# Designing a nanobody against an Actinomycetes DNA-binding protein

Target, a DNA-binding protein from Actinomycetes: MHQHSHDHCTMLTIVEAARILRVAVATTRYWRQIDYGPRSFKVGRHVRYWECEVRDWLQQLSSPPQRPVWAER

Starting nanobody (numbered sequentially, not by an antibody scheme): QVQLVESGGGLVQAGASLRLSCAASGSLDSVDIVEMGWYRQAPGKQRELVAAILDLGGAANYADSVKGRFTISRDRAKNMVYLQMNSLKPEDTAVYYCNFRYAYEDKLYNSWGQGTQVTVSS

Structure prediction before any mutation:
């Protein structure tokens, strides 16, 4: 189930998302450019993430998903 | 901050295999590796992507001309990246360069090796 309620989910900044992902913020920005990593969205000019979606994306990396994605460079 | 050394190139016959290796060294504890890859440049041509792999998650991308023949892989513990090249063709003749993309102090950098020559004779 990809869609779920965010009523109990924390909205994160890119810095907070990068901290959970344990990568540099620059890495997270690069991933956005190539359409990789957890879903992000904008509130005004600010990039945001849902904490639950960031953690779900990480969990998928520890499972065996296999669709290499290289959106753009 | 990151130095790269390629090895494994050489002269081979068409249809043969080679395995390229790239060893990273330097200030590896202070950087976040983002992406590792192989590029190649033939005489009179622009450098082109051959294969790249993302550090987290391991997603790989290949040039259309090498799909099914070349495989990129990595050993994260040893900071090594490899290119297995099977069914080599004369068109694969080039200098092959290793590239690491890494983050340091919230900026992205690229390091390049000096290159290793691969020559495929018909």

The structures and binding effects described here may be plausible, but they are computed predictions, not measurements.

## 1. V34T

Briefly, what does V34T do to predicted binding? It impairs it.

The binder's V34, in CDR1, rests against T27 and Y30 of a target helix. Threonine keeps those contacts and adds a hydrogen bond to T27. Burying a hydroxyl in place of a methyl may cost more than the new bond repays. The starting design remains the running best.

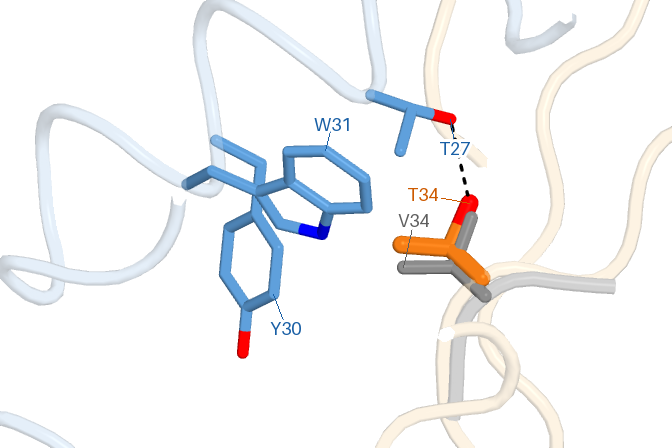
V34T beside target T27, Y30 and W31, with the old side chain gray, the new one orange and target residues blue. In every panel, a dashed line is a polar contact in that particular model; the text goes by what most predictions agree on, which may be fewer bonds.

## 2. A60T

Should I prioritize A60T when choosing which binders to make? Yes, predicted binding rises.

Neither alanine nor threonine at this CDR2 position holds a steady target contact. Elsewhere, the binder's R101 no longer sits close to target R73. Separating these positive charges may help, but any effect of threonine appears indirect. A60T is carried forward.

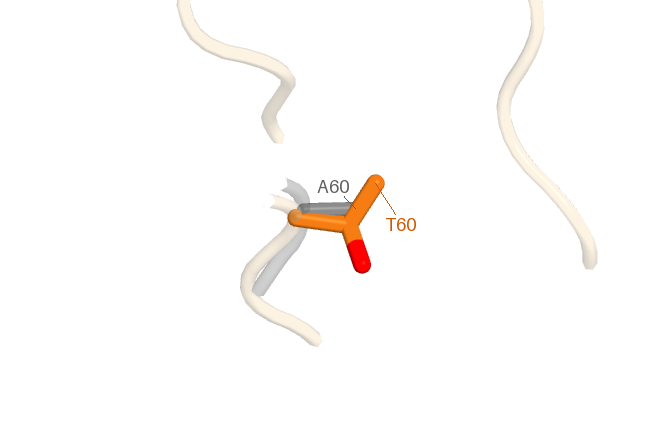
A60T, with the old binder laid onto the new pose and no target residue close enough to draw.

## 3. L56P

Is L56P better, worse or the same as the running best for binding the target? It is predicted to be far worse.

The binder's L56, in CDR2, nestles among target W31, W57 and L61, while its backbone hydrogen-bonds to target Y36. With proline, the binder has no reliable placement. Proline is shorter, restricts the backbone and lacks an amide hydrogen, so it could spoil both the hydrophobic fit and the loop's shape. Leucine stays.

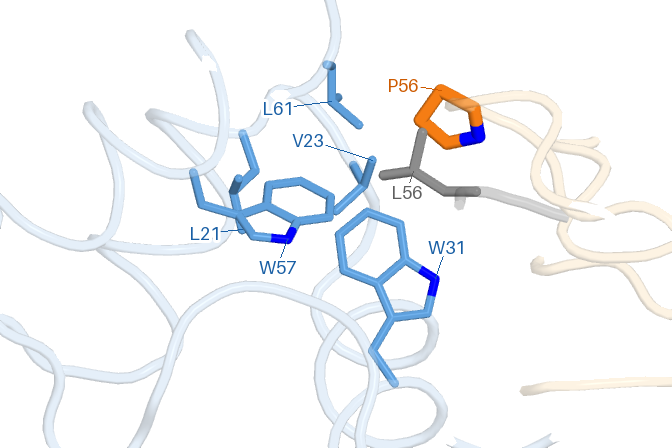
L56P with target L21, V23, W31, W57 and L61.

## 4. D32N/R101Y/D106F/L108Y

Should I expect D32N/R101Y/D106F/L108Y to boost binding? No, expect a steep decline.

In the running best, D32 of CDR1 only grazes target A24. In CDR3, R101 lies against target Y30 and hydrogen-bonds to it, and L108 touches target A26 and Y30. The binder's D106 forms a salt bridge with target R29 and a hydrogen bond to the A26 backbone.

The candidate's binding position is uncertain, and it is dropped. The new rings may crowd the helix, and phenylalanine cannot replace aspartate's polar bonds, but no single change can be blamed.

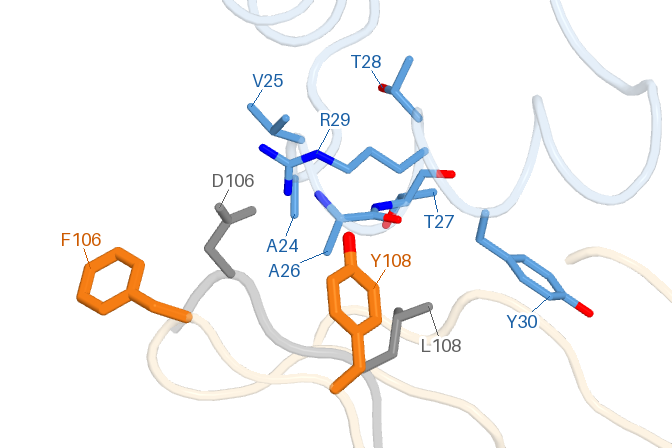
L108Y and D106F near target A24 through Y30, with the candidate laid onto the earlier design's pose.

## 5. D32E

Would you expect D32E to help this binder engage the target? Yes, it should help.

Where aspartate only brushed target A24, glutamate lies along target V23 and A24 and hydrogen-bonds to T27 and the A24 backbone. The charge is the same, so the gain probably comes from reach: an extra methylene brings the carboxylate to the start of the helix, where backbone amides often welcome an acceptor. D32E joins A60T in the running best.

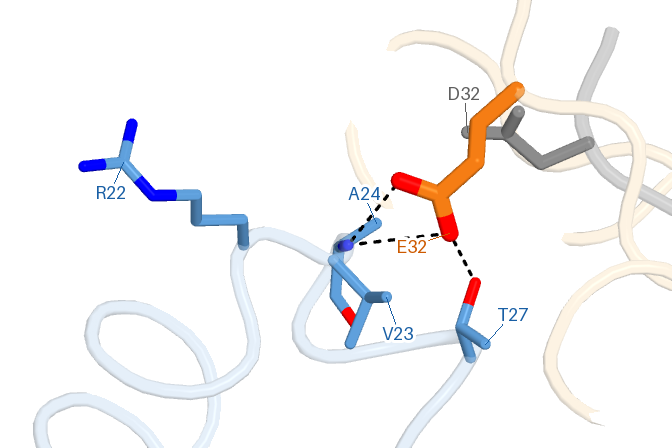
D32E with target R22, V23, A24 and T27.

## 6. L54P/T60A/R101K/Y109E

In short, how does L54P/T60A/R101K/Y109E affect predicted binding? It weakens it.

The binder's L54, in CDR2, touches target I34, Y36 and W70, whereas proline reaches only Y36. K101 stays against target Y30 without arginine's hydrogen bond. T60A undoes an earlier gain, and position 109 has no steady contact either way.

The binder also shifts. Its G57 gains a backbone hydrogen bond to target Y36, but L56 loses its own, along with its contact with target W57, and E32 no longer rests against target A24. A reshaped CDR2 is one possible cause. None of these changes is kept.

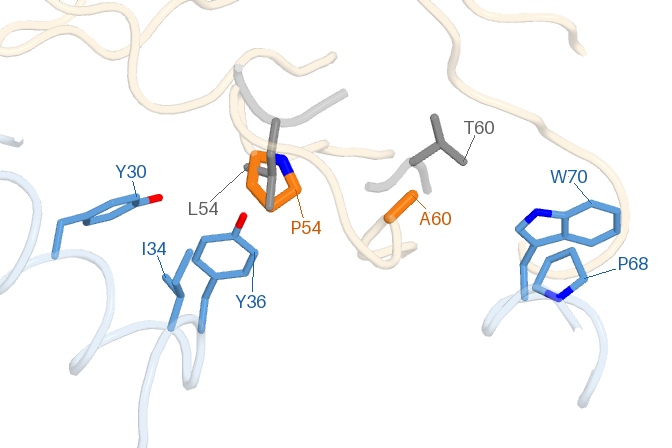
L54P and T60A with target Y30, I34, Y36, P68 and W70.

## 7. E32M/L56V/D106E/K107F

Does E32M/L56V/D106E/K107F deserve priority among the binders to make? No, predicted binding falls sharply.

M32 touches target V23 but lacks glutamate's hydrogen bonds. V56 keeps target W31 and the backbone bond to Y36 but falls short of W57 and L61. E106 merely skims target A26 and R29, giving up aspartate's salt bridge and hydrogen bond, while position 107 remains marginal. CDR1, CDR2 and CDR3 all lose contacts, so the losses may add up. The running best stands.

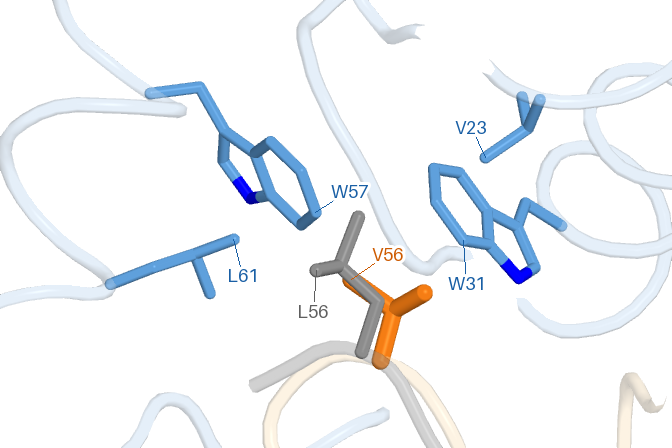
L56V with target V23, W31, W57 and L61.

## 8. L54Y

Can you tell me whether L54Y binds better, worse or the same as the running best? Much worse, by prediction.

Tyrosine retains target I34 and Y36, but the binder shifts, and both this position and the binder's N61 lose target W70. A rigid ring probably fits this space less well than leucine, displacing the loop. Leucine is retained.

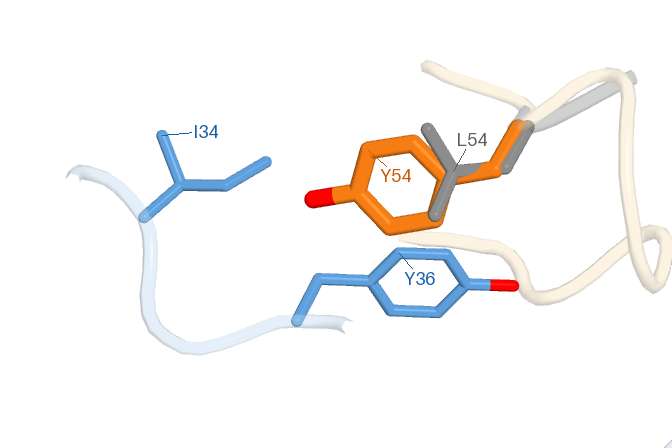
L54Y with target I34 and Y36, the old binder laid onto the new pose.

## 9. K107E

Should I expect a boost in binding from K107E? No, expect essentially no change.

Lysine and glutamate at this CDR3 position each make only glancing contact with target A26. That even a charge reversal matters so little suggests the side chain lies mostly in solvent. The running best keeps lysine.

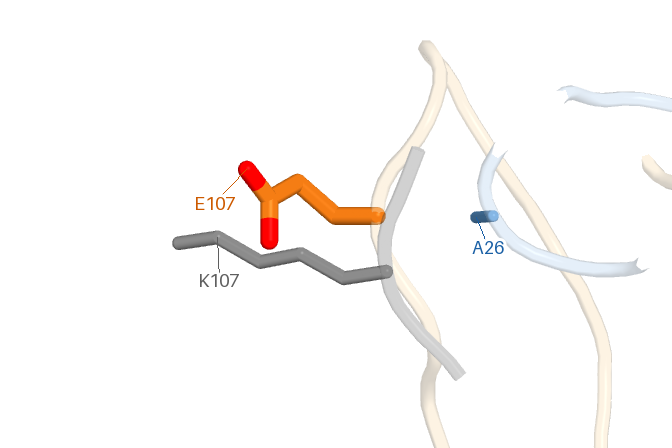
K107E beside target A26.

## 10. V34M/A52L/N61F/A103F

Would you expect V34M/A52L/N61F/A103F to help engagement? No, it should hinder it severely.

The binder's V34 sits against target T27 and Y30. In CDR2, N61 touches target W70 and A52 grazes it, while A103 in CDR3 skims target A24, A26 and T27. Every replacement is larger, and no dependable complex emerges. Overfilling is a reasonable guess, although the culprit is unknown. The candidate is set aside.

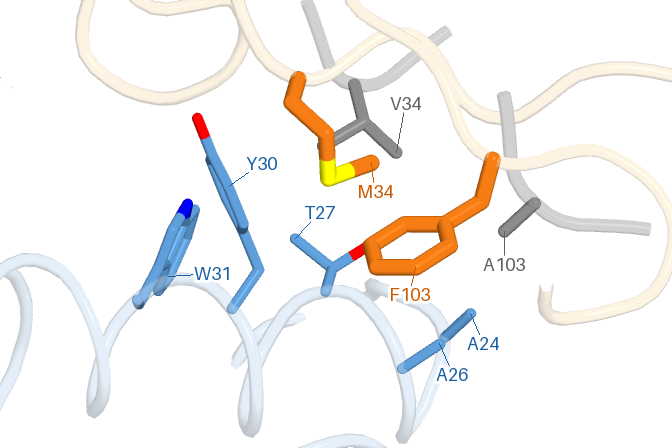
V34M and A103F with target A24, A26, T27, Y30 and W31.

## 11. L54H

Briefly, what happens to predicted binding with L54H? It weakens.

Histidine keeps only target Y36, giving up I34 and W70. Elsewhere, the binder's E32 loses its snug contact with target A24, and N61 leaves W70. Together with the tyrosine result, this suggests that a flat, partly polar ring suits this hydrophobic patch poorly. The change is not adopted.

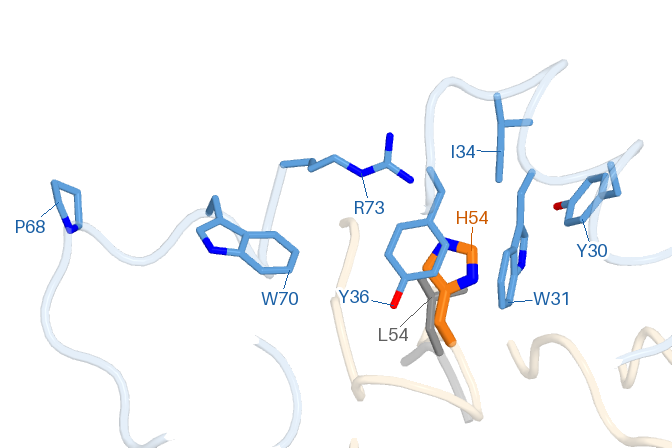
L54H with target Y30, W31, I34, Y36, P68, W70 and R73.

## 12. V34I/L54M/L56I/D106E

Should I prioritize making V34I/L54M/L56I/D106E? There is no particular reason to, as predicted binding is about unchanged.

The binder's I34 keeps valine's contacts. M54 holds target I34 and Y36 and trades W70 for W31. I56 loses target L61 but keeps W31, W57 and the backbone bond to Y36. E106 gives up the salt bridge, instead lying against target A24 and V25 and hydrogen-bonding to the V25 and A26 backbone.

Each change preserves its side chain's chemical character, which may explain the tolerance, though gains and losses could also cancel. The running best is unchanged.

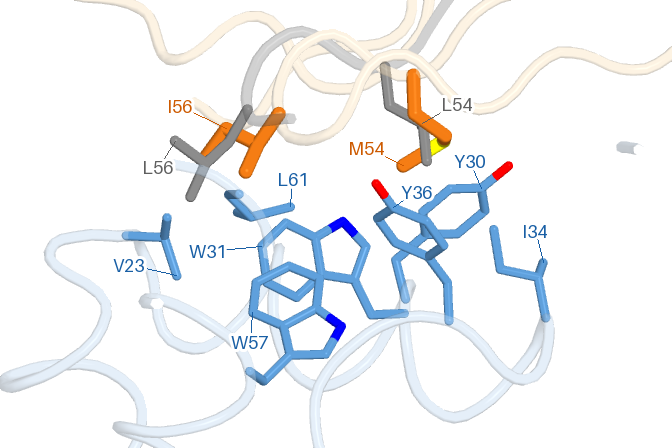
L56I and L54M with target V23, Y30, W31, I34, Y36, W57 and L61.

## 13. V34A/E35V/L56I/A103Y

Is V34A/E35V/L56I/A103Y better, worse or the same for binding? The prediction is far worse.

The binder's E35, in CDR1, lies against target Y30 and W70 and hydrogen-bonds to them, which valine's side chain cannot do. V34A trims a neighboring contact with Y30, and A103Y puts a ring where alanine skimmed the target helix. The candidate finds no convincing placement and is discarded. L56I was tolerated in candidate 12, so suspicion falls more on the other changes, without separating them.

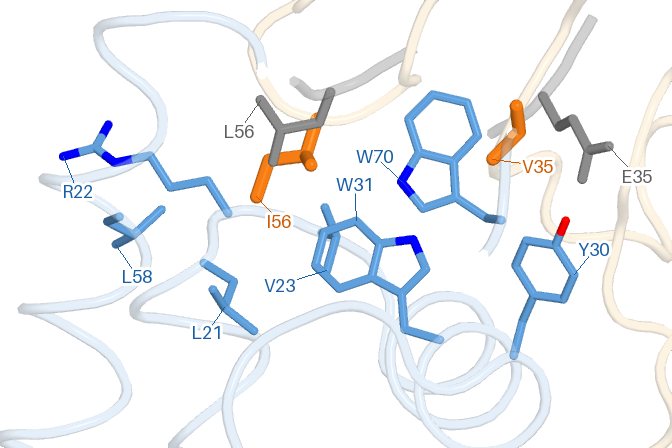
L56I and E35V with target L21, R22, V23, Y30, W31, L58 and W70.

## 14. A59M

Is A59M likely to boost binding? No, expect about the same.

In CDR2, alanine touches target P68, whereas methionine meets target Y36. The binder shifts, and its L54 and N61 lose target W70. The new contact may offset the lost ones, or the target's tail may contribute little. Alanine stays.

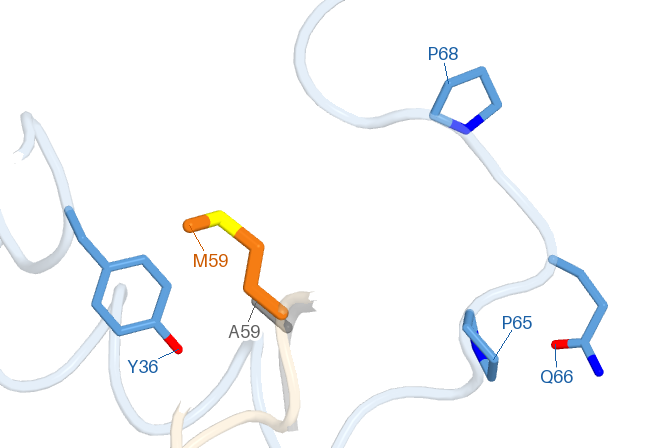
A59M with target Y36, P65, Q66 and P68.

## 15. S30T/L54I/R101K/L108I

Would you expect S30T/L54I/R101K/L108I to help the binder engage? Yes, it should help.

Position 30 in the binder's CDR1 has no steady contact before or after. I54 keeps target I34 and Y36 but not W70. K101 rests against target Y30 without the hydrogen bond, I108 preserves the contacts with target A26 and Y30, and the binder's L56 loses target W57.

These contacts do not explain the gain, and no change can claim it alone. They do suggest that losing W70 was not the whole problem with rings at position 54. This candidate becomes the running best.

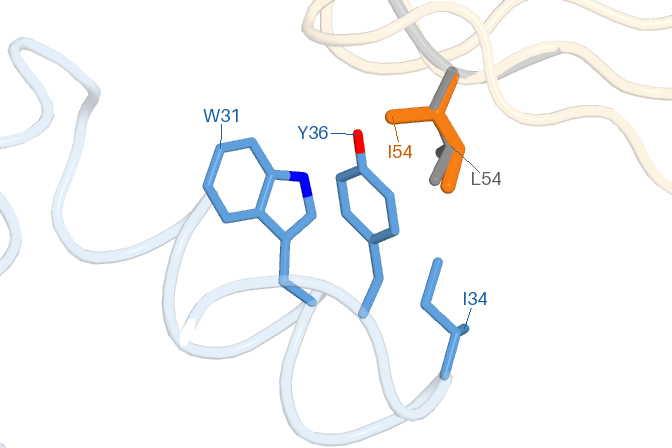
L54I with target W31, I34 and Y36, the old binder laid onto the new pose.

## 16. T30I/I108L/Y109E/N110E

In brief, what does T30I/I108L/Y109E/N110E do to predicted binding? It has no clear effect.

Leucine at 108 keeps target Y30 but loses A26. Binder positions 30, 109 and 110 have no steady target contact in either design, which may be why they accept such different side chains. The running best stays.

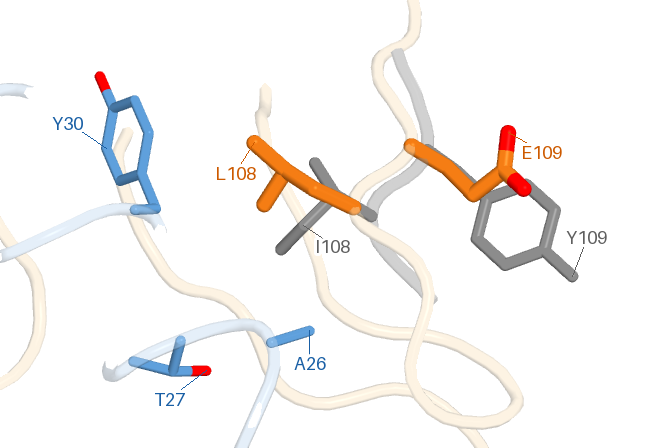
I108L and Y109E with target A26, T27 and Y30.

## What the predictions favor

The best design overall is candidate 15, which carries S30T/D32E/L54I/A60T/R101K/L108I relative to the start. It is predicted to bind far better than the starting nanobody, and its interface is modelled with confidence.

Final sequence: QVQLVESGGGLVQAGASLRLSCAASGSLDTVEIVEMGWYRQAPGKQRELVAAIIDLGGATNYADSVKGRFTISRDRAKNMVYLQMNSLKPEDTAVYYCNFKYAYEDKIYNSWGQGTQVTVSS

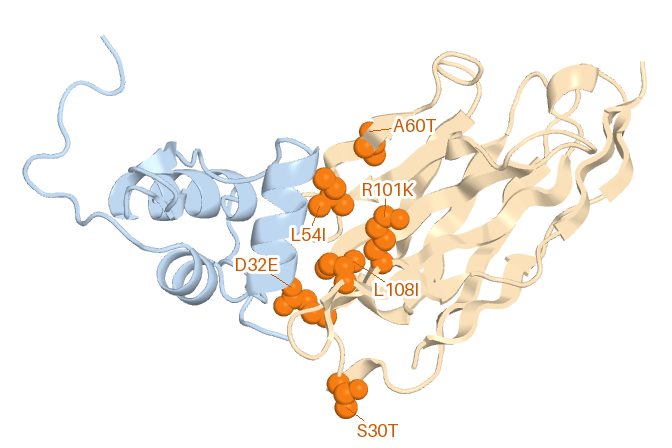
The whole final complex, with the target pale blue, the binder pale orange and side chains that differ from the start as orange spheres.

Around the start of the target's V25–I34 helical stretch, the predictions favor acidic binder residues. E32 reaches target T27 and the A24 backbone, and D106 bonds to the A26 backbone and pairs with R29. Target Y30 is surrounded by the binder's V34, E35, K101 and I108. Here the favored combination is a compact nonpolar residue at 34, a hydrogen-bonding glutamate at 35, a long basic side chain at 101 and isoleucine or leucine at 108.

In CDR2, the predictions favor aliphatic side chains: isoleucine or leucine at 54 against target I34 and Y36, and leucine at 56 against target W31 and L61, with its backbone bonded to Y36. The binder's A59 also touches Y36, and threonine is preferred at 60 despite having no steady contact. Contact with target W70 appears dispensable, and binder positions 107, 109 and 110 seem permissive.

The predictions argue against proline at 56, tyrosine or histidine at 54, and threonine at 34. Less specifically, they disfavor adding several bulky side chains at once or stripping out the acidic contacts, though that evidence comes only from combined changes.